The target is acyl-coenzyme A thioesterase THEM4 from a Gammaproteobacteria bacterium.

Target sequence: MLTSLDQPSTMDDEMNKLRSDANNCFVCGPENPIGLKLIFSIGDDDICRSTFTPAENHCGYDGVTHGGIIFSALDDVMANWLFLKGFKAFTAKCEVRYRDALPIGTPVGLEGHCLKQRARLTLMRGLLIRNDSDKVVAEAEASFMLSGEPI

Starting binder sequence: NEEEEERTFIFKFPNGSVEVKIKVKNEKDIRVTVTFDADDEDEYEKARKAFWKYVFRAFAAFGPYVQ

A model of the two together, with the target as the first chain:
Amino acid sequence: MLTSLDQPSTMDDEMNKLRSDANNCFVCGPENPIGLKLIFSIGDDDICRSTFTPAENHCGYDGVTHGGIIFSALDDVMANWLFLKGFKAFTAKCEVRYRDALPIGTPVGLEGHCLKQRARLTLMRGLLIRNDSDKVVAEAEASFMLSGEPI
Amino acid sequence: NEEEEERTFIFKFPNGSVEVKIKVKNEKDIRVTVTFDADDEDEYEKARKAFWKYVFRAFAAFGPYVQ
């Protein structure tokens, strides 16, 4: 039984419009043909999470995940905490500390949470964790500026 | 701990810039900091696109140590 979906194509257009400025994002954009297409959610603990497994075409050195992939994933898990809270924001500054190599084919978890909010500034922390050992591969801290009204 | 390599890349455009700073202390402590300086959201979007266009070059100097 469809309770509120009489015209799925019209609803699809509104959803596309709501995400049109990120539909080609390398990390979470559903329309980026080479993108990771990660989906983020915020749990009851107020942490934004996703998972992914780097593939061969994400390598830097043979068998090792390129640092740009890791940077992008960490930036986006933090940005999506803001997006899922209903805010448009942009990264003012993002620092990633790389602590270990990430072999291709290793499943990881991404975590992003808010450290502090002050006026239009939001400070976020991110972690990229190997699922096979719970070891932190990289960590991030970033400042985001809120852009105008909440979504 | 005493020896630290640092490289800075600055990408400039008419109304903003992106700074990428890479600090290498050792193979388990590499820090990449990206700072966006833009006047508005349109210039931010241009800065973000420019960052992605050049990210591999910025990481090539130090990123492969851990990646």
């Amino acid at each position: 039984m469809l309770t509120s979906l009489d015209q799925p194509s019209t609803m699809d257009d509104e959803m596309n419009k709501l995400r049109s400025d990120a539909n080609n994002c390398f990390v979470c954009g559903p329309e980026n043909p080479i993108g990771l297409k990660l989906i983020f959610s915020i749990g009851d603990d107020d942490i934004c999470r996703s998972t992914f497994t780097p593939a061969e075409n994400h390598c830097g050195y043979d068998g090792v995940t390129h640092g740009g992939i890791i940077f992008s994933a960490l930036d986006d898990v933090m940005a999506n905490w803001l997006f899922l809270k209903g805010f448009k924001a942009f990264t003012a500054k993002c620092e990633v500390r790389y602590r270990d190599a990430l072999p291709i084919g290793t499943p990881v978890g991404l975590e992003g949470h808010c450290l502090k909010q002050r006026a239009r500034l939001t400070l976020m922390r991110g972690l990229l964790i190997r699922n096979d050992s719970d070891k932190v591969v990289a960590e991030a801290e970033a400042s985001f500026m809120l852009s105008g009204e909440p979504i | 701990n005493e020896e630290e390599e640092e490289r800075t890349f600055i990408f400039k455009f008419p109304n903003g810039s992106v700074e990428v700073k890479i600090k290498v202390k050792n193979e388990k402590d590499i820090r990449v900091t990206v700072t966006f300086d833009a006047d508005d959201e349109d210039e931010y979007e241009k800065a973000r696109k420019a960052f992605w266009k050049y990210v591999f070059r910025a990481f090539a100097a130090f990123g492969p140590y851990v990646q």

All structures and changes in binding described here are computed predictions, not measurements.

The first design edits the binder with I30T/Y44A/A47R/F59L. I30, on the third strand, pairs with target Y98. In the helix, Y44 rests on target F90 and T91, A47 makes no lasting contact, and F59 covers target H66, G67, G68, F71 and Y98. The design scores below the starting binder, which remains the parent, the best design so far. T30 keeps the pairing, but A44 and R47 hold nothing and L59 only grazes the target. Lost aromatic packing is a plausible cost, though no single edit can be blamed.

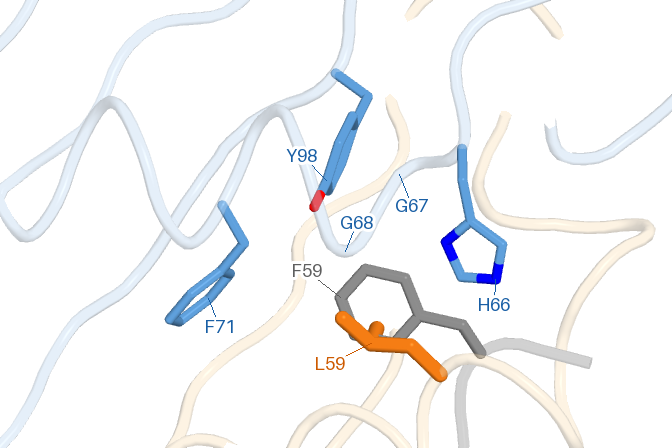
F59L beside target H66, G67, G68, F71 and Y98, with the old side chain gray, the new one orange and target residues blue. Dashes in these pictures mark polar contacts in a single prediction; only those that persist from model to model count as bonds in the text.

D29E/F51S changes a strand aspartate that forms a salt bridge with target R97 and a helix phenylalanine lying against target F71. A weaker binder is expected. E29 loses the bridge despite keeping its charge, the neighboring bridge from binder K28 to target D100 disappears, and S51 hardly reaches F71. Either lost charge pairing or lost hydrophobic contact could be responsible.

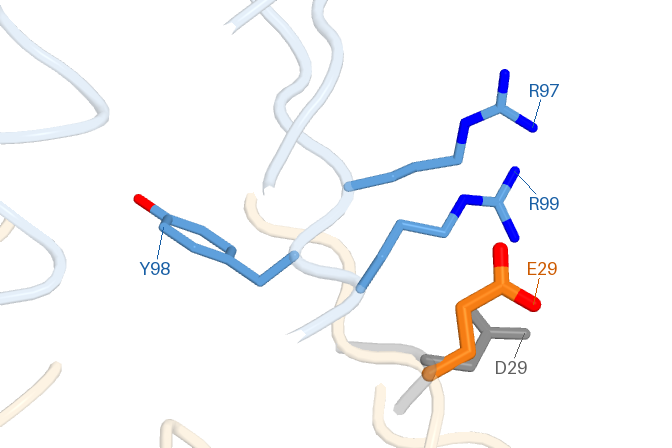
D29E with target R97, Y98 and R99.

D29S/T35E replaces the same partner of target R97, along with strand residue T35, which brushes target A92 and K93. It scores far below the parent. The binder cannot be placed reliably, so there are no new contacts to explain the drop.

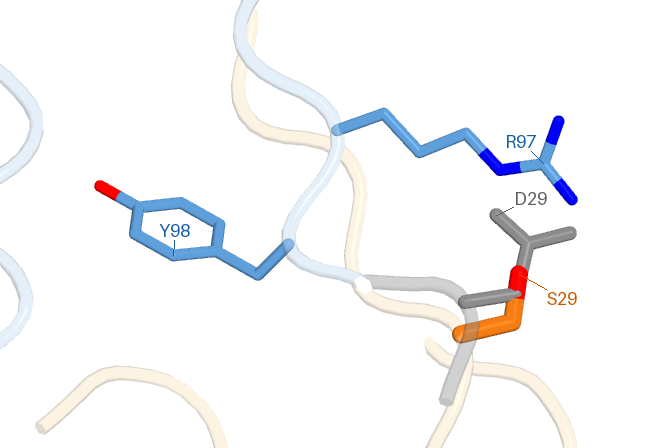
D29S near target R97 and Y98.

Strand residue T33 lies against target K93 and E95, hydrogen bonding to the latter. With T33I, the design scores about level with the parent and is not kept. Isoleucine, also branched near the backbone, preserves the packing without the hydrogen bond. A new salt bridge from binder R31 to target E95 may compensate.

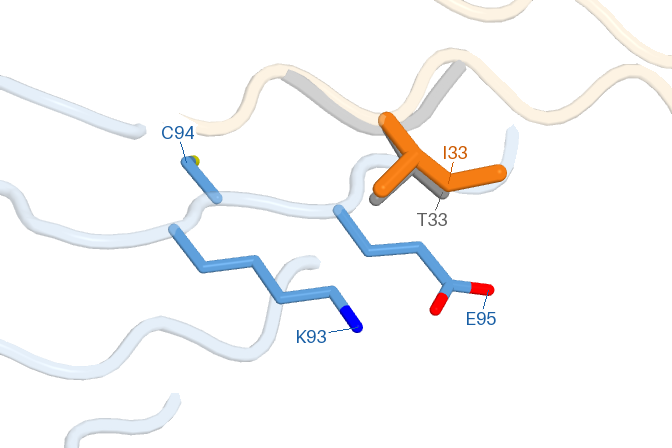
T33I opposite target K93, C94 and E95.

F51L/Y65E alters the helix contact with target F71 and a loop tyrosine with no steady partner. This design scores above the parent and replaces it. L51 touches target F71 and D75, while E65 skims target Y61. Binder V55 now meets target F71 and binder R48 bridges to target D76, although binder Y44 and W52 give up contacts. Leucine may let the helix settle differently while staying hydrophobic, but the two edits are not tested separately.

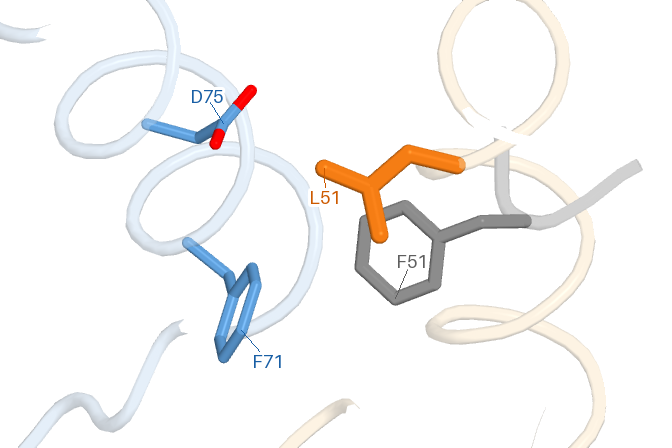
F51L with target F71 and D75, the old binder overlaid on the new pose.

F59Y/E65Y adds a hydroxyl to the ring that sits on target H66, G67 and Y98, and reverts the glutamate near target Y61. The result is expected to bind more weakly. Y59 keeps the packing and adds a hydrogen bond to target Y98, while Y65 has no lasting contact. These contacts do not explain the decline, and an extra hydrogen bond evidently guarantees no gain.

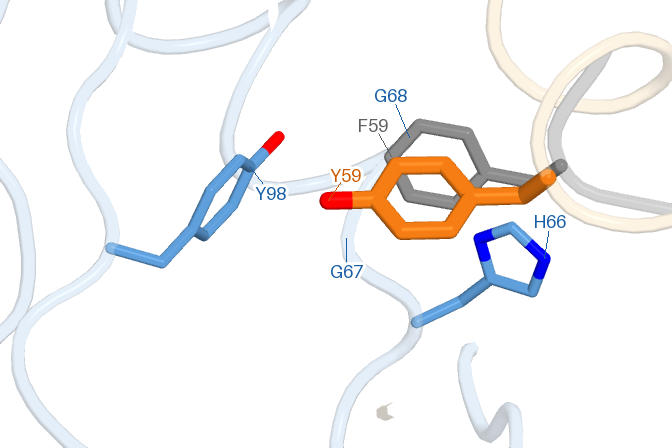
F59Y among target H66, G67, G68 and Y98.

V34A trims a strand residue that touches target F71 and pairs with the backbone of target C94. Predicted binding is essentially unchanged, and the parent stays. Alanine maintains both contacts, which suggests that the full valine side chain is dispensable.

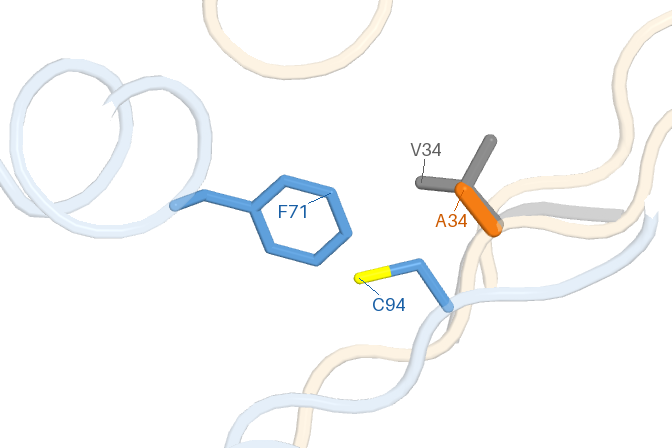
V34A beside target F71 and C94.

Next comes S17H/R48H/W52L/F59L. S17, on the second strand, has no target partner. In the helix, R48 bridges to target D75 and D76 and hydrogen bonds to target T91, W52 touches target F26, and F59 covers target H66, G67 and Y98. The design is expected to be a stronger binder, and all four edits carry forward. H48 hydrogen bonds to target D75 and T91, and L52 reaches target F26, G68 and I69. L59 retains only target G67, and H17 remains unengaged. Smaller side chains may fit the helix more closely against this glycine-containing surface. F59L has now appeared in both a losing and a winning combination, so its own effect is unknown.

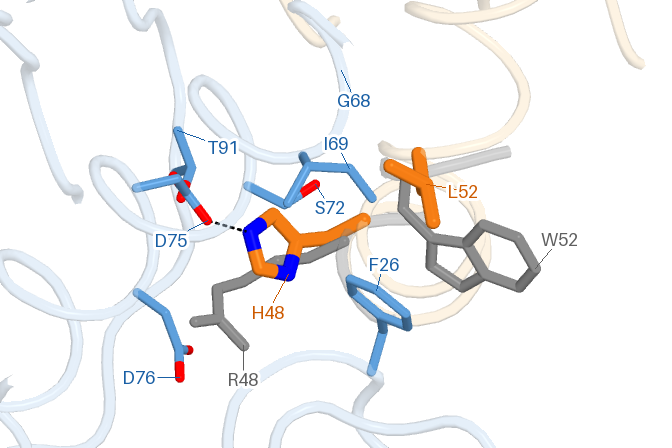
R48H and W52L with target F26, G68, I69, S72, D75, D76 and T91.

L52N/Q67N changes the leucine on target F26, G68 and I69, and the terminal glutamine on target Y98. It scores below the parent. N52 holds only F26, and N67 shifts to a hydrogen bond with target H66. A polar amide probably suits the nonpolar patch less well than leucine, though the terminal edit may also matter.

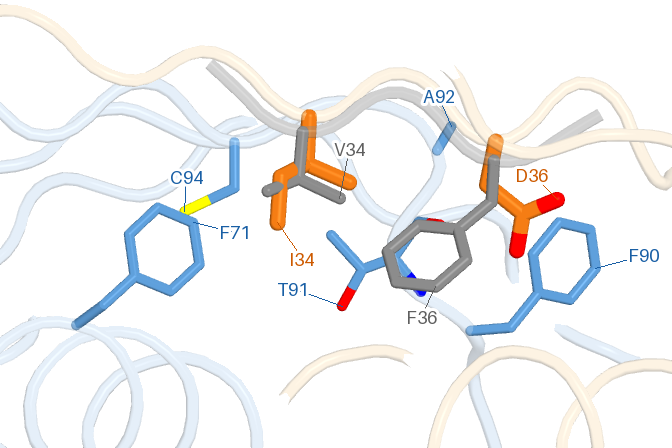
V34I and F36D with target F71, F90, T91, A92 and C94, from a separate design.

That design is set aside, as the parent is also the basis for V34I/F36D.

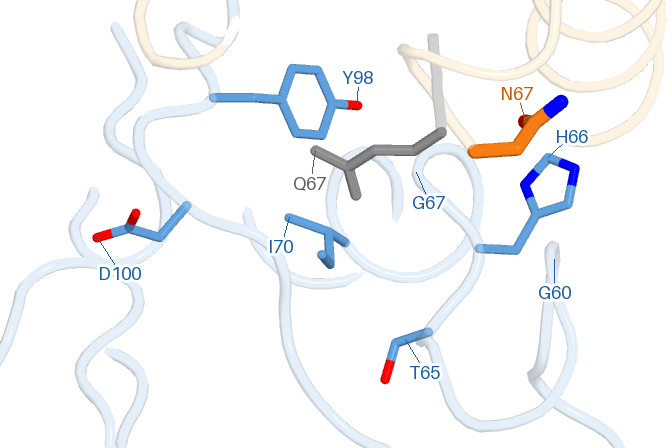
Q67N near target T65, H66, G67 and Y98.

K28R/E41L edits the loop lysine that bridges to target D100 and a helix glutamate resting on target F90 and S147. Weaker binding is predicted. R28 preserves the bridge and binder E45 gains one to target K88, but L41 keeps only F90. This edge of the site may prefer a polar residue, although arginine could carry its own cost.

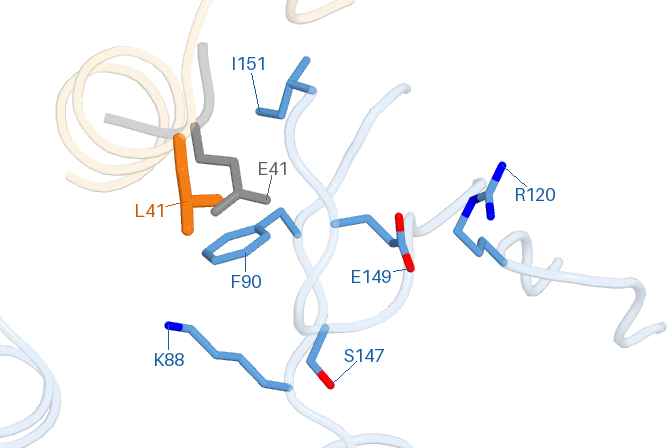
E41L with target K88, F90, R120 and S147.

D29R reverses the charge facing target R97, and the design scores below the parent. R29 finds no stable partner, and binder K28 again loses target D100. Repulsion may contribute, but glutamate also lost both bridges, so aspartate's length probably matters along with its charge.

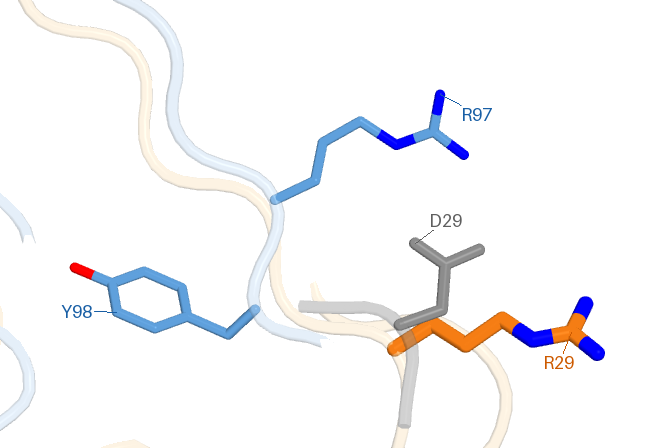
D29R beside target R97 and Y98.

L51Y/Q67M replaces the leucine against target F71 and D75 and the glutamine against target Y98. This is expected to be a weaker binder. Y51 gains a hydrogen bond to D75 as binder H48 loses its own, binder L52 leaves target G68, and M67 makes only glancing contacts. The larger ring may disturb its helix neighbors.

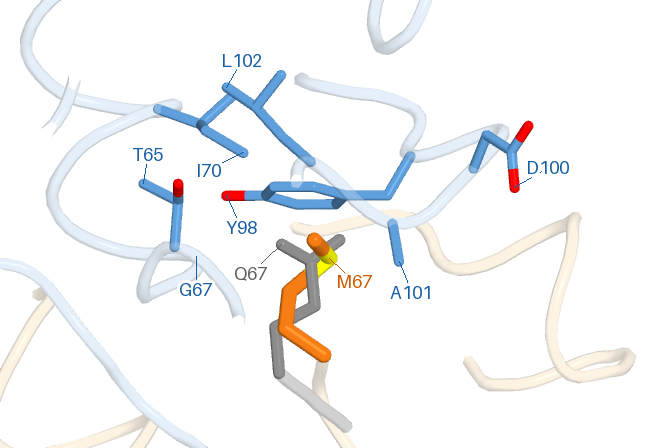
Q67M near target T65, G67, Y98 and A101.

In T33H/Q67V, the threonine on target K93 and E95 changes along with the glutamine on target Y98. The parent scores above this design. H33 touches only E95, without the hydrogen bond, and V67 merely skims the target. Since isoleucine gave up that bond harmlessly, the lost K93 packing or the terminal edit is a likelier cause.

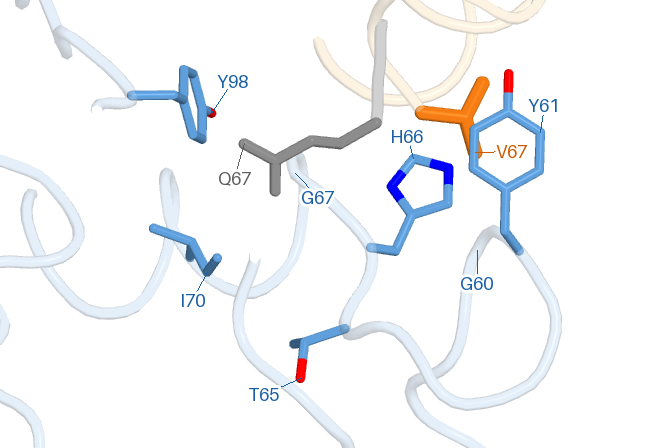
Q67V with target Y61, T65, H66, G67 and Y98.

Y54M swaps a helix residue that has no steady contact with the target. It scores above the parent and is carried forward. M54 has no such contact either, but binder F36 gains packing on target A92 and binder E45 bridges to target K88. The benefit appears indirect, perhaps through the way the helix sits against the binder's strands.

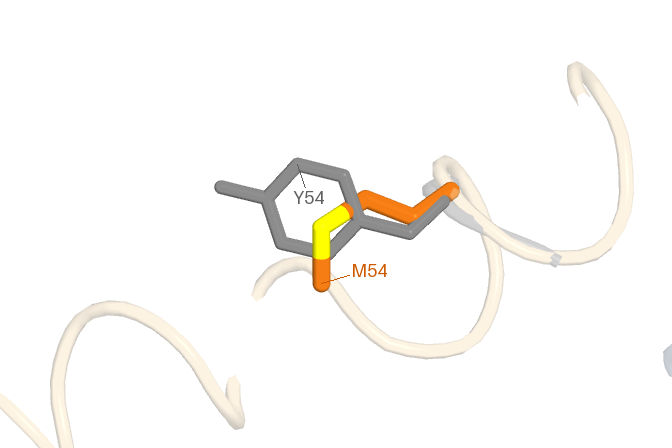
Y54M, with no target residue close enough to draw.

K28A/I30V/L59H/Q67E edits, in order, the bridge to target D100, the strand pairing with target Y98, the packing on target H66 and G67, and a terminus in light contact around those last two. A much weaker binder is expected. V30 and H59 keep their contacts, but A28 loses the bridge, E67 disengages, and binder E41 leaves target F90. The missing bridge may contribute, though four simultaneous edits obscure the cause.

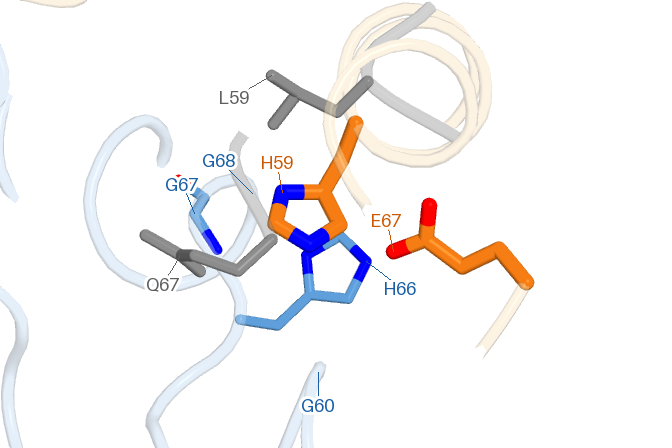
Q67E and L59H with target G60, H66, G67 and G68, the old binder overlaid on the new pose.

E27L/T33I/K46R/F56A changes two unengaged residues, E27 in a loop and K46 in the helix, plus T33 on target K93 and E95 and helix residue F56 on target H66, G68 and I69. It scores about the same as the parent, which is retained. L27 and R46 stay unengaged, I33 keeps its packing, and A56 scarcely reaches H66. A new backbone hydrogen bond from binder Q67 to target G67 may offset the missing ring.

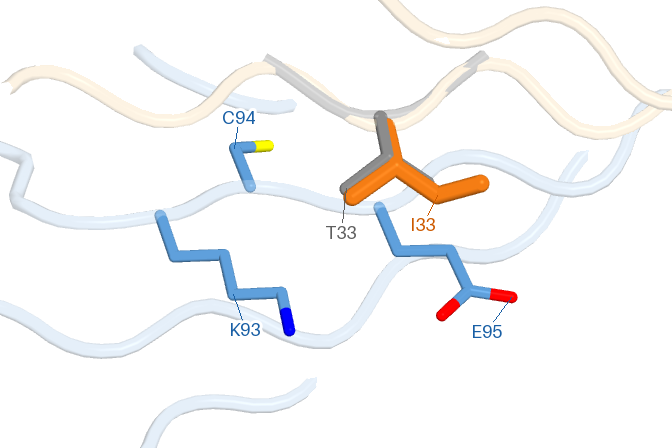
T33I alongside target K93, C94 and E95.

The best design overall is the one that introduces Y54M. It carries S17H/R48H/F51L/W52L/Y54M/F59L/Y65E and is expected to be a far stronger binder than the start, with a confidently predicted interface.

Final binder sequence: NEEEEERTFIFKFPNGHVEVKIKVKNEKDIRVTVTFDADDEDEYEKAHKALLKMVFRALAAFGPEVQ

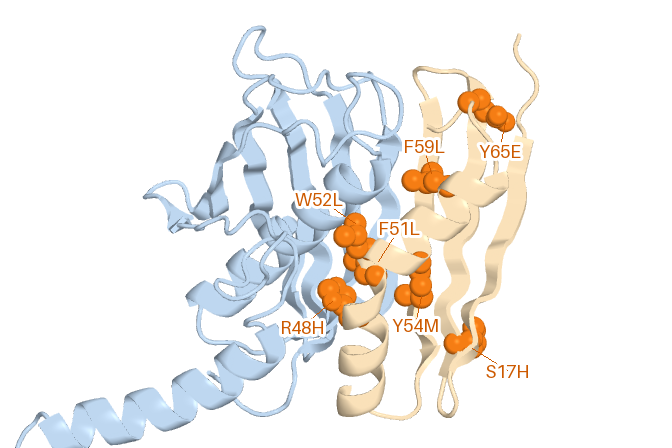
The final complex, with the target pale blue, the binder pale orange and side chains that differ from the start as orange spheres.

The predictions favor a binder strand whose I30, V32, V34 and F36 pair by backbone with target Y98, V96, C94 and A92, laying hydrophobic side chains on the target. Position 34 tolerates alanine and position 33 isoleucine. In contrast, V34I/F36D, which alters the residues on target F71 and T91, scores far below its parent and yields no reliable structure, possibly because a charge replaces a packing ring. Binder K28 and D29 are best kept for their salt bridges to target D100 and R97.

Along the helix, the favored combination has leucines at 51, 52 and 59, facing target F71, F26 and the stretch from H66 to I69. Binder H48 hydrogen bonds to target D75 and T91, and binder E41 and E45 pair with target R120 and K88. Methionine is preferred to tyrosine at 54, even without a target contact. The predictions argue against replacing D29 and, less certainly because the edits come in groups, against serine or tyrosine at 51, asparagine at 52, leucine at 41 and substitutions of Q67.